Biochemist: A lone tryptophan sits in a loop of this site, beside a tyrosine and near a hydrophobic stretch of strands. The target is a SWIM-type domain-containing protein from a Thermoprotei archaeon, and the binder is an antibody Fv, numbered sequentially along each chain.

Target: MCNLDKAFQKFEECMIKKGKSLSFIKRCRKRLRDVVKVKENMWIVKGRPSLGDWYSAYIVVYIEEKKRYMCSCQSPERAFSGKRRKELCSHVGAVILYNMVHRNEHAY

Starting antibody: VH: QVQLVQSGAEVKKPGSSVKVSCKASGGSFSNYAFGWVRQAPGQGLEWMGVIIPMFGATDYPQRFQGRVTITADESTATAYMELRSLRSDDTAVYYCARYDERGRPGEIIFYWGQGTLVTVSS VL: DIQMTQSPSSLSASVGDRVTITCRASDMRFPGFNWYQHKPGEAPKLLIYSASKLKTGVPSRFSGSGSGTDFTLTINNLQPEDFATYYCQQHLLVLLSFGGGTKVEIK

Co-folded model of the target and the binder:
């Protein structure tokens, strides 16, 4: 069984449990090739206009003190509502998927 | 127009530390990064690290990891770079840089401070 | 790490010459590519951004080209004020690297 298939299945199950749509999951998968790891707890996700992105790249961080991800698309200047600033965006979703894929031994 | 004004020149002894400030004006708080670059006499430009003030997140090249600390104070729009355990080969002009708050990464224009000469000598 | 190979490391030229400087980037995933001019005692000056876009106020004798891993800065009709060191830079926000520089000297 390919480790990549197991990572995708685990991701889908996790996102469905969090109430995310299949459309959201599909967007996260489309972004997988756009994720660049900078260092522990910091990634950059290249923007795609076809997925509604205004910026060419987004910074995603994991905040150890808060035990949560944050994305630059959720800044006060960019979010249209407080609900959007708190929701899991597809940039963060793509980073979560990236981490599931690259924690497998075959991801090297 | 973003303007970056750095603190004045400093003379330091080996083993001490230096903290250079960089005050930004004329921009908004949506800028993505403050970076620091130095140039020693006769050398090329050397990237020292970056801070993303919105997250308080930093990244440093391996050669500076452990010796450099970059911080930012959003209330005063000021970034700081501290270099510890100074050696004579740390003598250089230190520049801060900040990119346009609204630019796309592929279209980013970096704004540079005037530079701060740090001389390390006994 | 981003590695940039800039060549030549120096060149000698006369006023009026056409000079060409090249950079090879190690990572095709990074869309940002800039060219800087740097003179002693001054901050680096942005000439070209996004590989080929001329910064406002920069003379049109400067041009940039390239994509992927290979990038070129061309200076046509070299002027006395163009004798300086030139640097390429590749970036993706916080991921940055400079080339080693090219010193353009008077022949």
């Amino acid at each position: 069984m390919c480790n990549l298939d197991k990572a995708f299945q685990k991701f889908e199950e996790c996102m469905i449990k969090k109430g995310k749509s299949l459309s959201f999951i599909k967007r996260c998968r489309k972004r997988l090739r756009d994720v660049v790891k900078v260092k522990e707890n910091m990634w950059i996700v290249k923007g795609r206009p076809s997925l509604g992105d205004w910026y060419s790249a987004y910074i995603v961080v994991y905040i150890e003190e808060k035990k949560r991800y944050m994305c630059s698309c959720q800044s006060p200047e960019r979010a249209f509502s407080g609900k959007r600033r708190k929701e899991l965006c597809s940039h963060v979703g793509a980073v979560i998927l990236y981490n599931m894929v690259h924690r497998n031994e075959h991801a090297y | 127009q973003v303007q970056l004004v750095q603190s004045g020149a400093e003379v330091k002894k080996p083993g001490s530390s230096v903290k250079v400030s960089c005050k930004a004006s004329g921009g908004s708080f949506s800028n993505y990064a403050f970076g620091w670059v130095r140039q020693a006499p006769g050398q090329g430009l050397e990237w020292m690290g970056v801070i993303i003030p919105m997250f308080g997140a930093t990244d440093y090249p391996q050669r500076f990891q452990g010796r450099v600390t970059i911080t930012a104070d959003e209330s005063t729009a000021t970034a700081y770079m501290e270099l510890r355990s100074l050696r004579s080969d740390d003598t250089a002009v230190y520049y801060c840089a900040r990119y346009d708050e609204r630019g796309r990464p592929g279209e980013i224009i970096f704004y540079w401070g005037q530079g701060t000469l740090v001389t390390v000598s006994s | 790490d981003i590695q940039m190979t800039q060549s030549p490391s120096s060149l000698s030229a006369s006023v009026g010459d056409r000079v060409t400087i090249t950079c090879r980037a190690s990572d095709m995933r990074f869309p940002g590519f800039n060219w800087y001019q740097h003179k002693p005692g001054e901050a680096p000056k942005l000439l070209i951004y996004s590989a080929s876009k001329l910064k406002t106020g920069v003379p049109s004798r400067f041009s940039g080209s390239g994509s992927g891993t290979d990038f070129t800065l061309t200076i046509n009709n070299l002027q006395p004020e163009d004798f300086a060191t030139y640097y390429c830079q590749q970036h993706l926000l916080v991921l940055l690297s400079f080339g080693g520089g090219t010193k353009v000297e008077i022949k």

Structural biologist: The structures are computed rather than measured, and every change in binding reflects how a prediction rates that variant's interface. At the start, heavy CDR-H2 and light CDR-L3 rest hydrophobic side chains on the target's strands.

Biochemist: What does heavy Y32F/F55I/T58L do?

Structural biologist: Computed binding goes down, and no reliable pose emerges. Heavy Y32 in CDR-H1 has no stable contact to lose. In CDR-H2, though, F55 starts out against target I59, V61, M70, C71 and S72, and the T58 backbone hydrogen-bonds to target K39. Isoleucine may cover too little of the ring's patch, but the swaps cannot be separated.

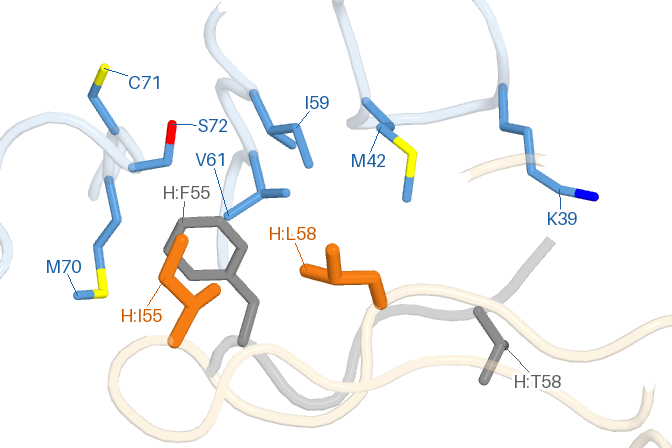
Heavy F55I/T58L near target K39, I59, V61 and M70, with old side chains gray, new ones orange and target residues blue. Only one of the repeated predictions is pictured each time, with dashes for its possible hydrogen bonds; the text counts only contacts that most of the models share.

Biochemist: And heavy F55V with light L92V?

Structural biologist: The pair is computed to be unfavorable, again without a trustworthy pose. Light L92 in CDR-L3 normally lies on target V36 and I44, so shortening both side chains probably weakens the hydrophobic fit on both chains. The starting design remains the incumbent.

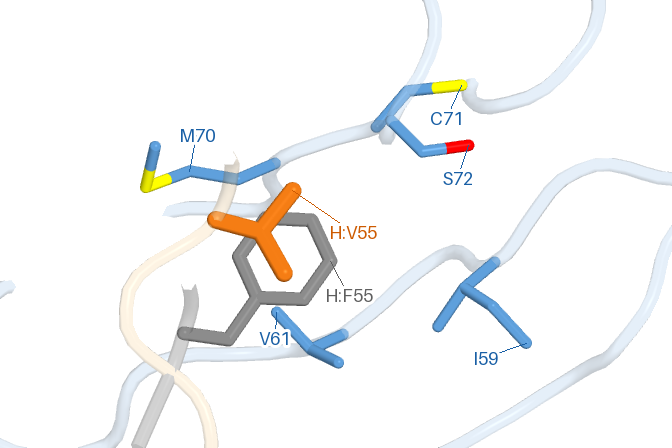
Heavy F55V with target I59, V61, M70, C71 and S72.

Biochemist: What about heavy G103Q, in CDR-H3?

Structural biologist: Computed binding holds about level. The glycine has no lasting contact, and glutamine only grazes target W54 and Y55. Heavy I52 leaves target M42, and light R29 leaves target V36.

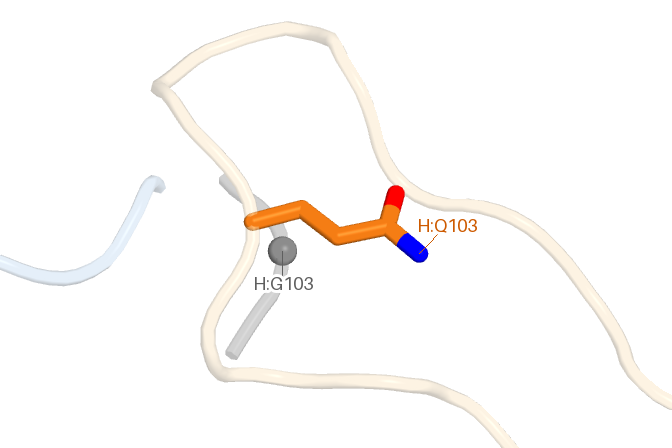
Heavy G103Q, with the old binder laid onto the new pose and no target residue near enough to draw.

Biochemist: Heavy I108V, in the same loop?

Structural biologist: There is little change in computed binding. The isoleucine makes no steady contact and valine just brushes target S56, so the missing methyl seems to matter little.

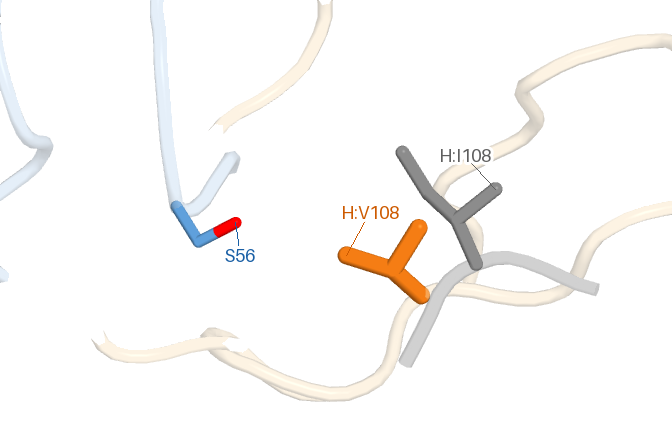
Heavy I108V beside target S56.

Biochemist: How does heavy F29R with light R29W fare?

Structural biologist: It is computed to be roughly neutral. In CDR-H1, heavy position 29 gains a backbone hydrogen bond to target E77. In CDR-L1, the broad tryptophan covers target D34, V36 and K46, where arginine meets only V36. These added contacts bring no evident gain.

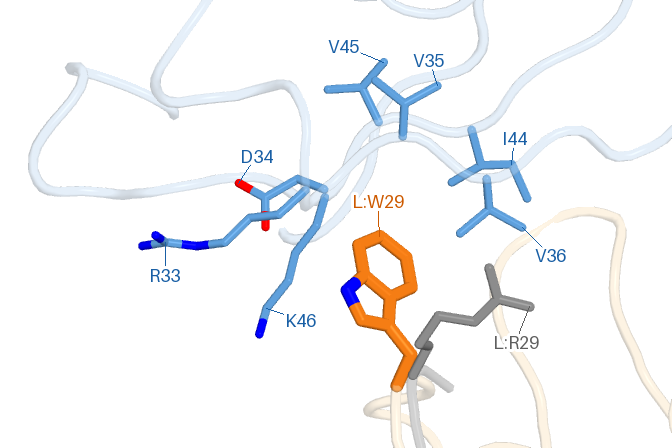
Light R29W with target D34, V36, K46 and their neighbors.

Biochemist: And heavy S30Q/Y32D, in CDR-H1?

Structural biologist: Computed binding barely moves. Neither position engages the target before or after, although neighboring heavy N31 picks up target R78. The starting design is still the incumbent.

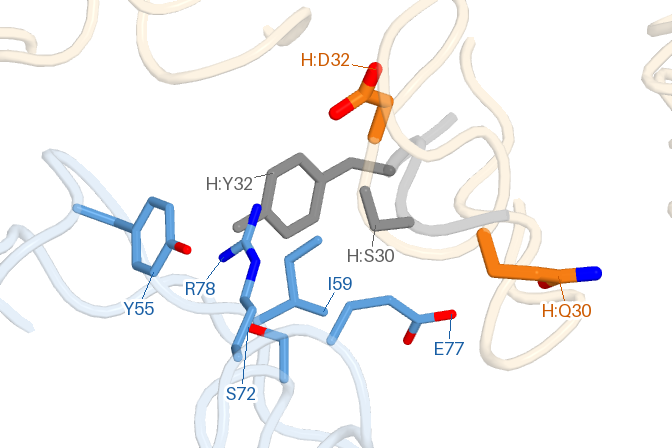
Heavy S30Q/Y32D with target Y55, I59, S72, E77 and R78.

Biochemist: What happens with heavy D100K/E101V/R102N?

Structural biologist: Computed binding goes up, and this variant becomes the incumbent. None of the old CDR-H3 residues holds the target steadily. Now heavy N102 lies against target Y55 and hydrogen-bonds to target S72, including its backbone. Heavy V101 skims target A57, while K100 stays clear. A short amide plausibly suits this serine-bearing loop, but the swaps also change the charge, and they share the credit.

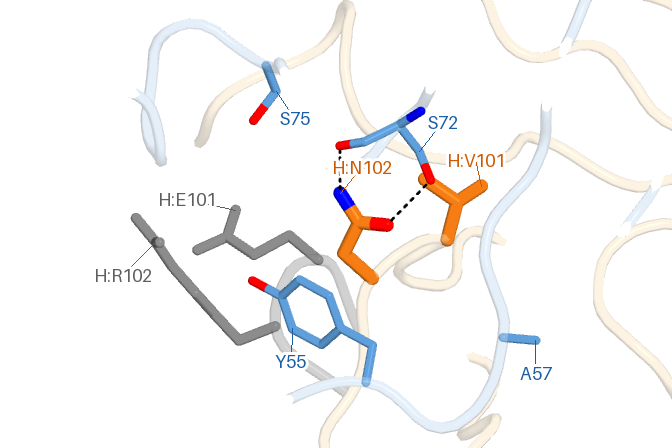
Heavy E101V/R102N with target Y55, A57, S72 and S75, the old binder laid onto the new pose.

Biochemist: On that background, heavy G103W?

Structural biologist: Computed binding is essentially unchanged. Glycine only brushes target Y55 and S56, whereas tryptophan presses on S56 and pairs with it backbone to backbone. Heavy D59 gains a salt bridge to target K39, but heavy I52 and light V94 and L95 lose hydrophobic contacts, perhaps canceling the gains.

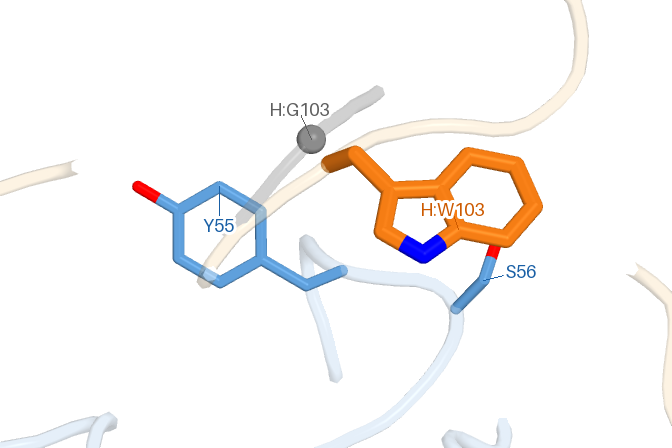
Heavy G103W beside target Y55 and S56.

Biochemist: And heavy G103Q on that same incumbent?

Structural biologist: Here the swap is computed to be favorable, and it is carried forward. Glutamine also makes the backbone bond to target S56, without those hydrophobic losses, though heavy N102 gives up a bond to target S72. Since this swap is neutral in the starting design, its benefit apparently depends on the altered residues preceding it.

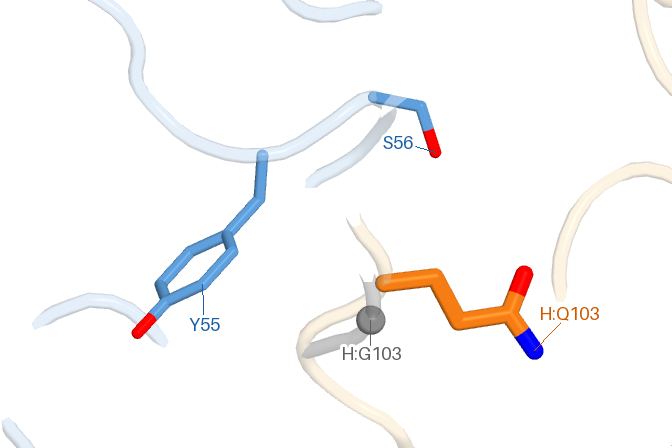
Heavy G103Q beside target Y55 and S56.

Biochemist: Heavy Q103M with light F30N?

Structural biologist: Down goes computed binding. Methionine keeps the backbone pairing with target S56 and adds further hydrogen bonding there. Light position 30, in CDR-L1, trades a faint touch on target V36 for one on K46, and heavy I52 slips off target I59. Either swap could be responsible.

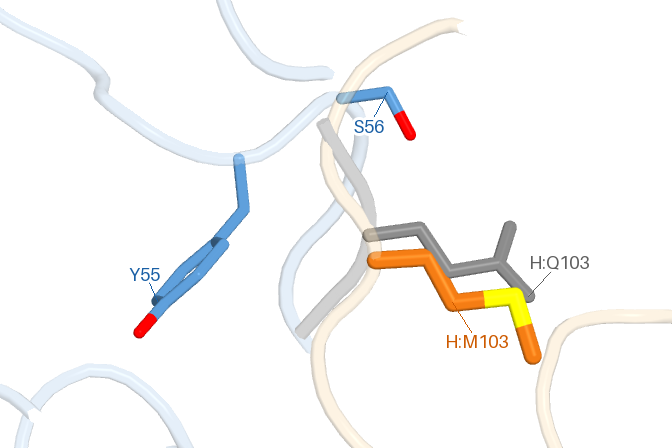
Heavy Q103M with target Y55 and S56.

Biochemist: What about light L92I/L93T/L95G, in CDR-L3?

Structural biologist: That set is computed to be unfavorable. Light position 92 keeps target I44 but loses K46. Light L93 spans target I44, A57, Y58 and I59, while threonine reaches only I59. Glycine abandons the hold of light L95 on target V38 and I44. Together, the swaps probably leave too much hydrophobic surface uncovered.

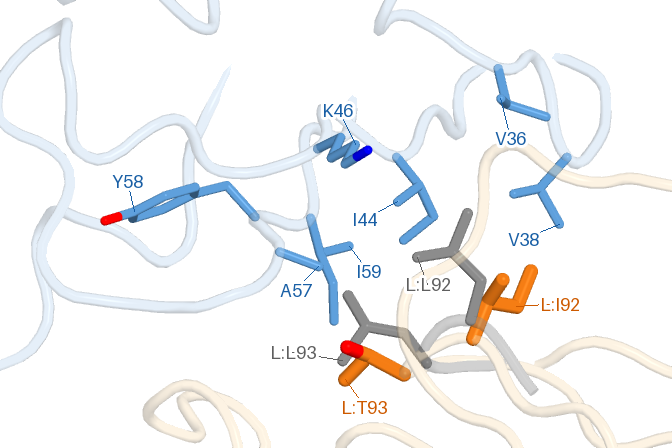
Light L92I/L93T with target V36, V38, I44, K46, A57, Y58 and I59.

Biochemist: And heavy N102Q/Q103M?

Structural biologist: Computed binding drops. The longer amide at heavy 102 retains target Y55 and adds contact with S72, and methionine still bonds to target S56. However, light R29 and L92 lose target K46, and light V94 loses target V38. The heavy chain's gains may come at the light chain's expense.

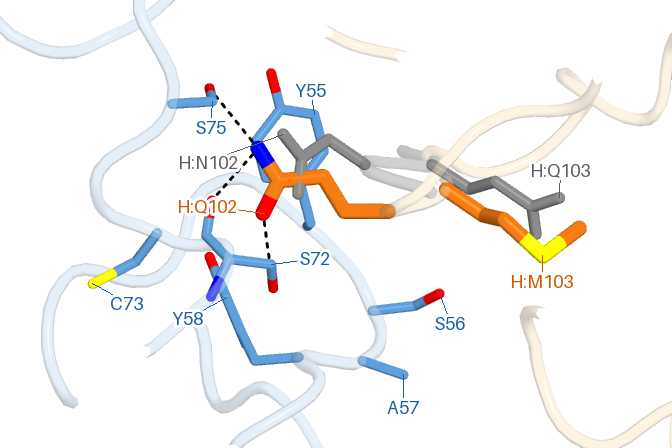
Heavy N102Q/Q103M with target Y55, S56, S72 and S75.

Biochemist: How about heavy Q103I/R104K?

Structural biologist: These swaps are computed to be unfavorable. Isoleucine preserves the backbone bond to target S56. Heavy R104 lies on target W54 and hydrogen-bonds to its backbone; lysine touches W54 and Y55 but lacks that bond, perhaps for want of the guanidinium's reach. The light chain again loses contacts with target K46 and V38, so the cause is uncertain.

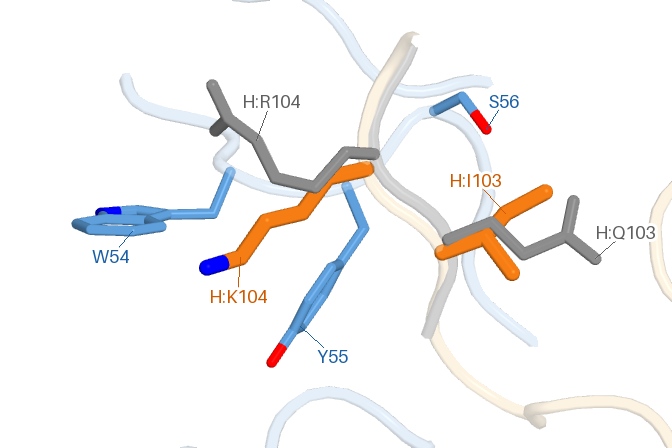
Heavy Q103I/R104K with target W54, Y55 and S56.

Biochemist: Heavy Q103L by itself?

Structural biologist: Computed binding goes down, so the incumbent keeps its glutamine. The backbone bond to target S56 survives, but light L93 loses target I44 and Y58, and light V94 loses target V38. That bond alone evidently does not decide the outcome. A polar side chain may let the loop settle without disturbing the light chain, though that is an inference.

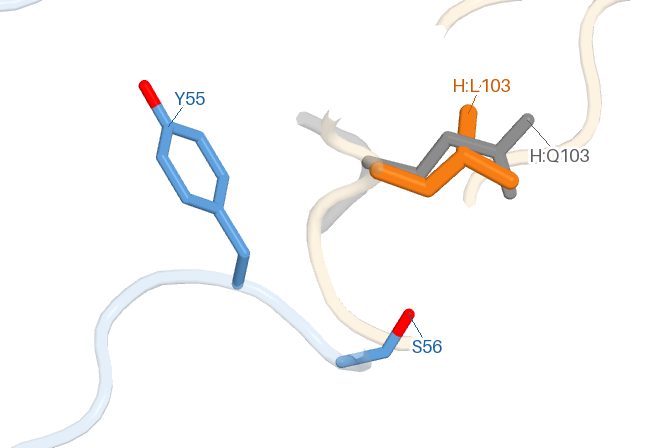
Heavy Q103L beside target Y55 and S56.

Biochemist: What does heavy A33L/I109D do?

Structural biologist: Computed binding rises, making this the new incumbent. In CDR-H1, leucine just reaches target I59, where alanine has no steady contact. Position 109 in CDR-H3 stays off the target either way. Heavy I52, M54 and R104 gain contacts with target M42, S72 and Y55, respectively. The effect may be indirect, and neither swap is isolated.

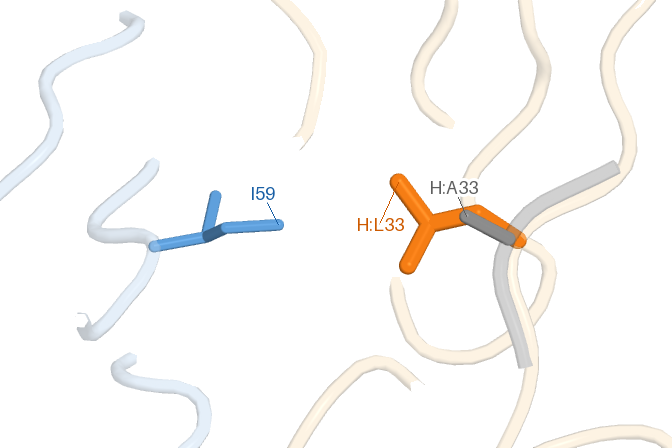
Heavy A33L near target I59.

Biochemist: And light G32F, in CDR-L1?

Structural biologist: Computed binding stays about the same, and the incumbent stands. The ring reaches target S56, which glycine does not, but light L93 loses target I44, possibly an even trade.

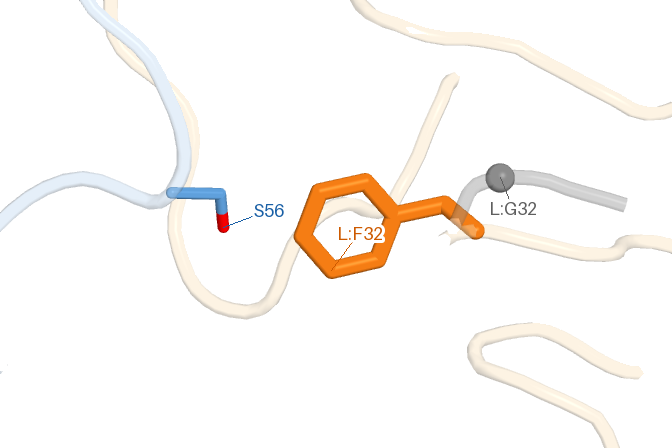
Light G32F beside target S56.

Biochemist: Which design comes out best overall?

Structural biologist: The one carrying heavy A33L/D100K/E101V/R102N/G103Q/I109D, with the light chain unchanged. Its computed binding is far above that of the starting design, and its interface is predicted with confidence.

Final antibody: VH: QVQLVQSGAEVKKPGSSVKVSCKASGGSFSNYLFGWVRQAPGQGLEWMGVIIPMFGATDYPQRFQGRVTITADESTATAYMELRSLRSDDTAVYYCARYKVNQRPGEIDFYWGQGTLVTVSS VL: DIQMTQSPSSLSASVGDRVTITCRASDMRFPGFNWYQHKPGEAPKLLIYSASKLKTGVPSRFSGSGSGTDFTLTINNLQPEDFATYYCQQHLLVLLSFGGGTKVEIK

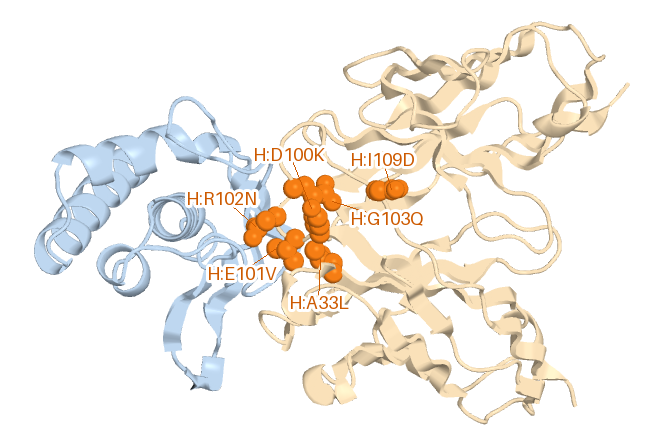
The final complex, with the target pale blue, the binder pale orange and side chains that differ from the start as orange spheres.

Biochemist: So what does this target want from a binder?

Structural biologist: The predictions favor hydrophobic cover on its strands. Heavy F55 supplies an aromatic ring over target I59, V61, M70 and C71, with heavy I52 alongside on target M42 and I59. Light L92, L93, V94 and L95 spread aliphatic side chains across target V36, V38, I44 and A57 through I59.

On the target's loops, they favor polar CDR-H3 residues: heavy N102 against target Y55 and bonding to S75, heavy Q103 paired with the target S56 backbone, and heavy R104 on target W54 and Y55. Heavy L33 and D109 are favored as a pair.

They argue against shrinking heavy F55 or the light CDR-L3 leucines, though those swaps appear only in combinations, and against replacing heavy Q103 with an aliphatic side chain. Extra contacts at the rim earn little predicted binding, especially when the hold on the strands loosens.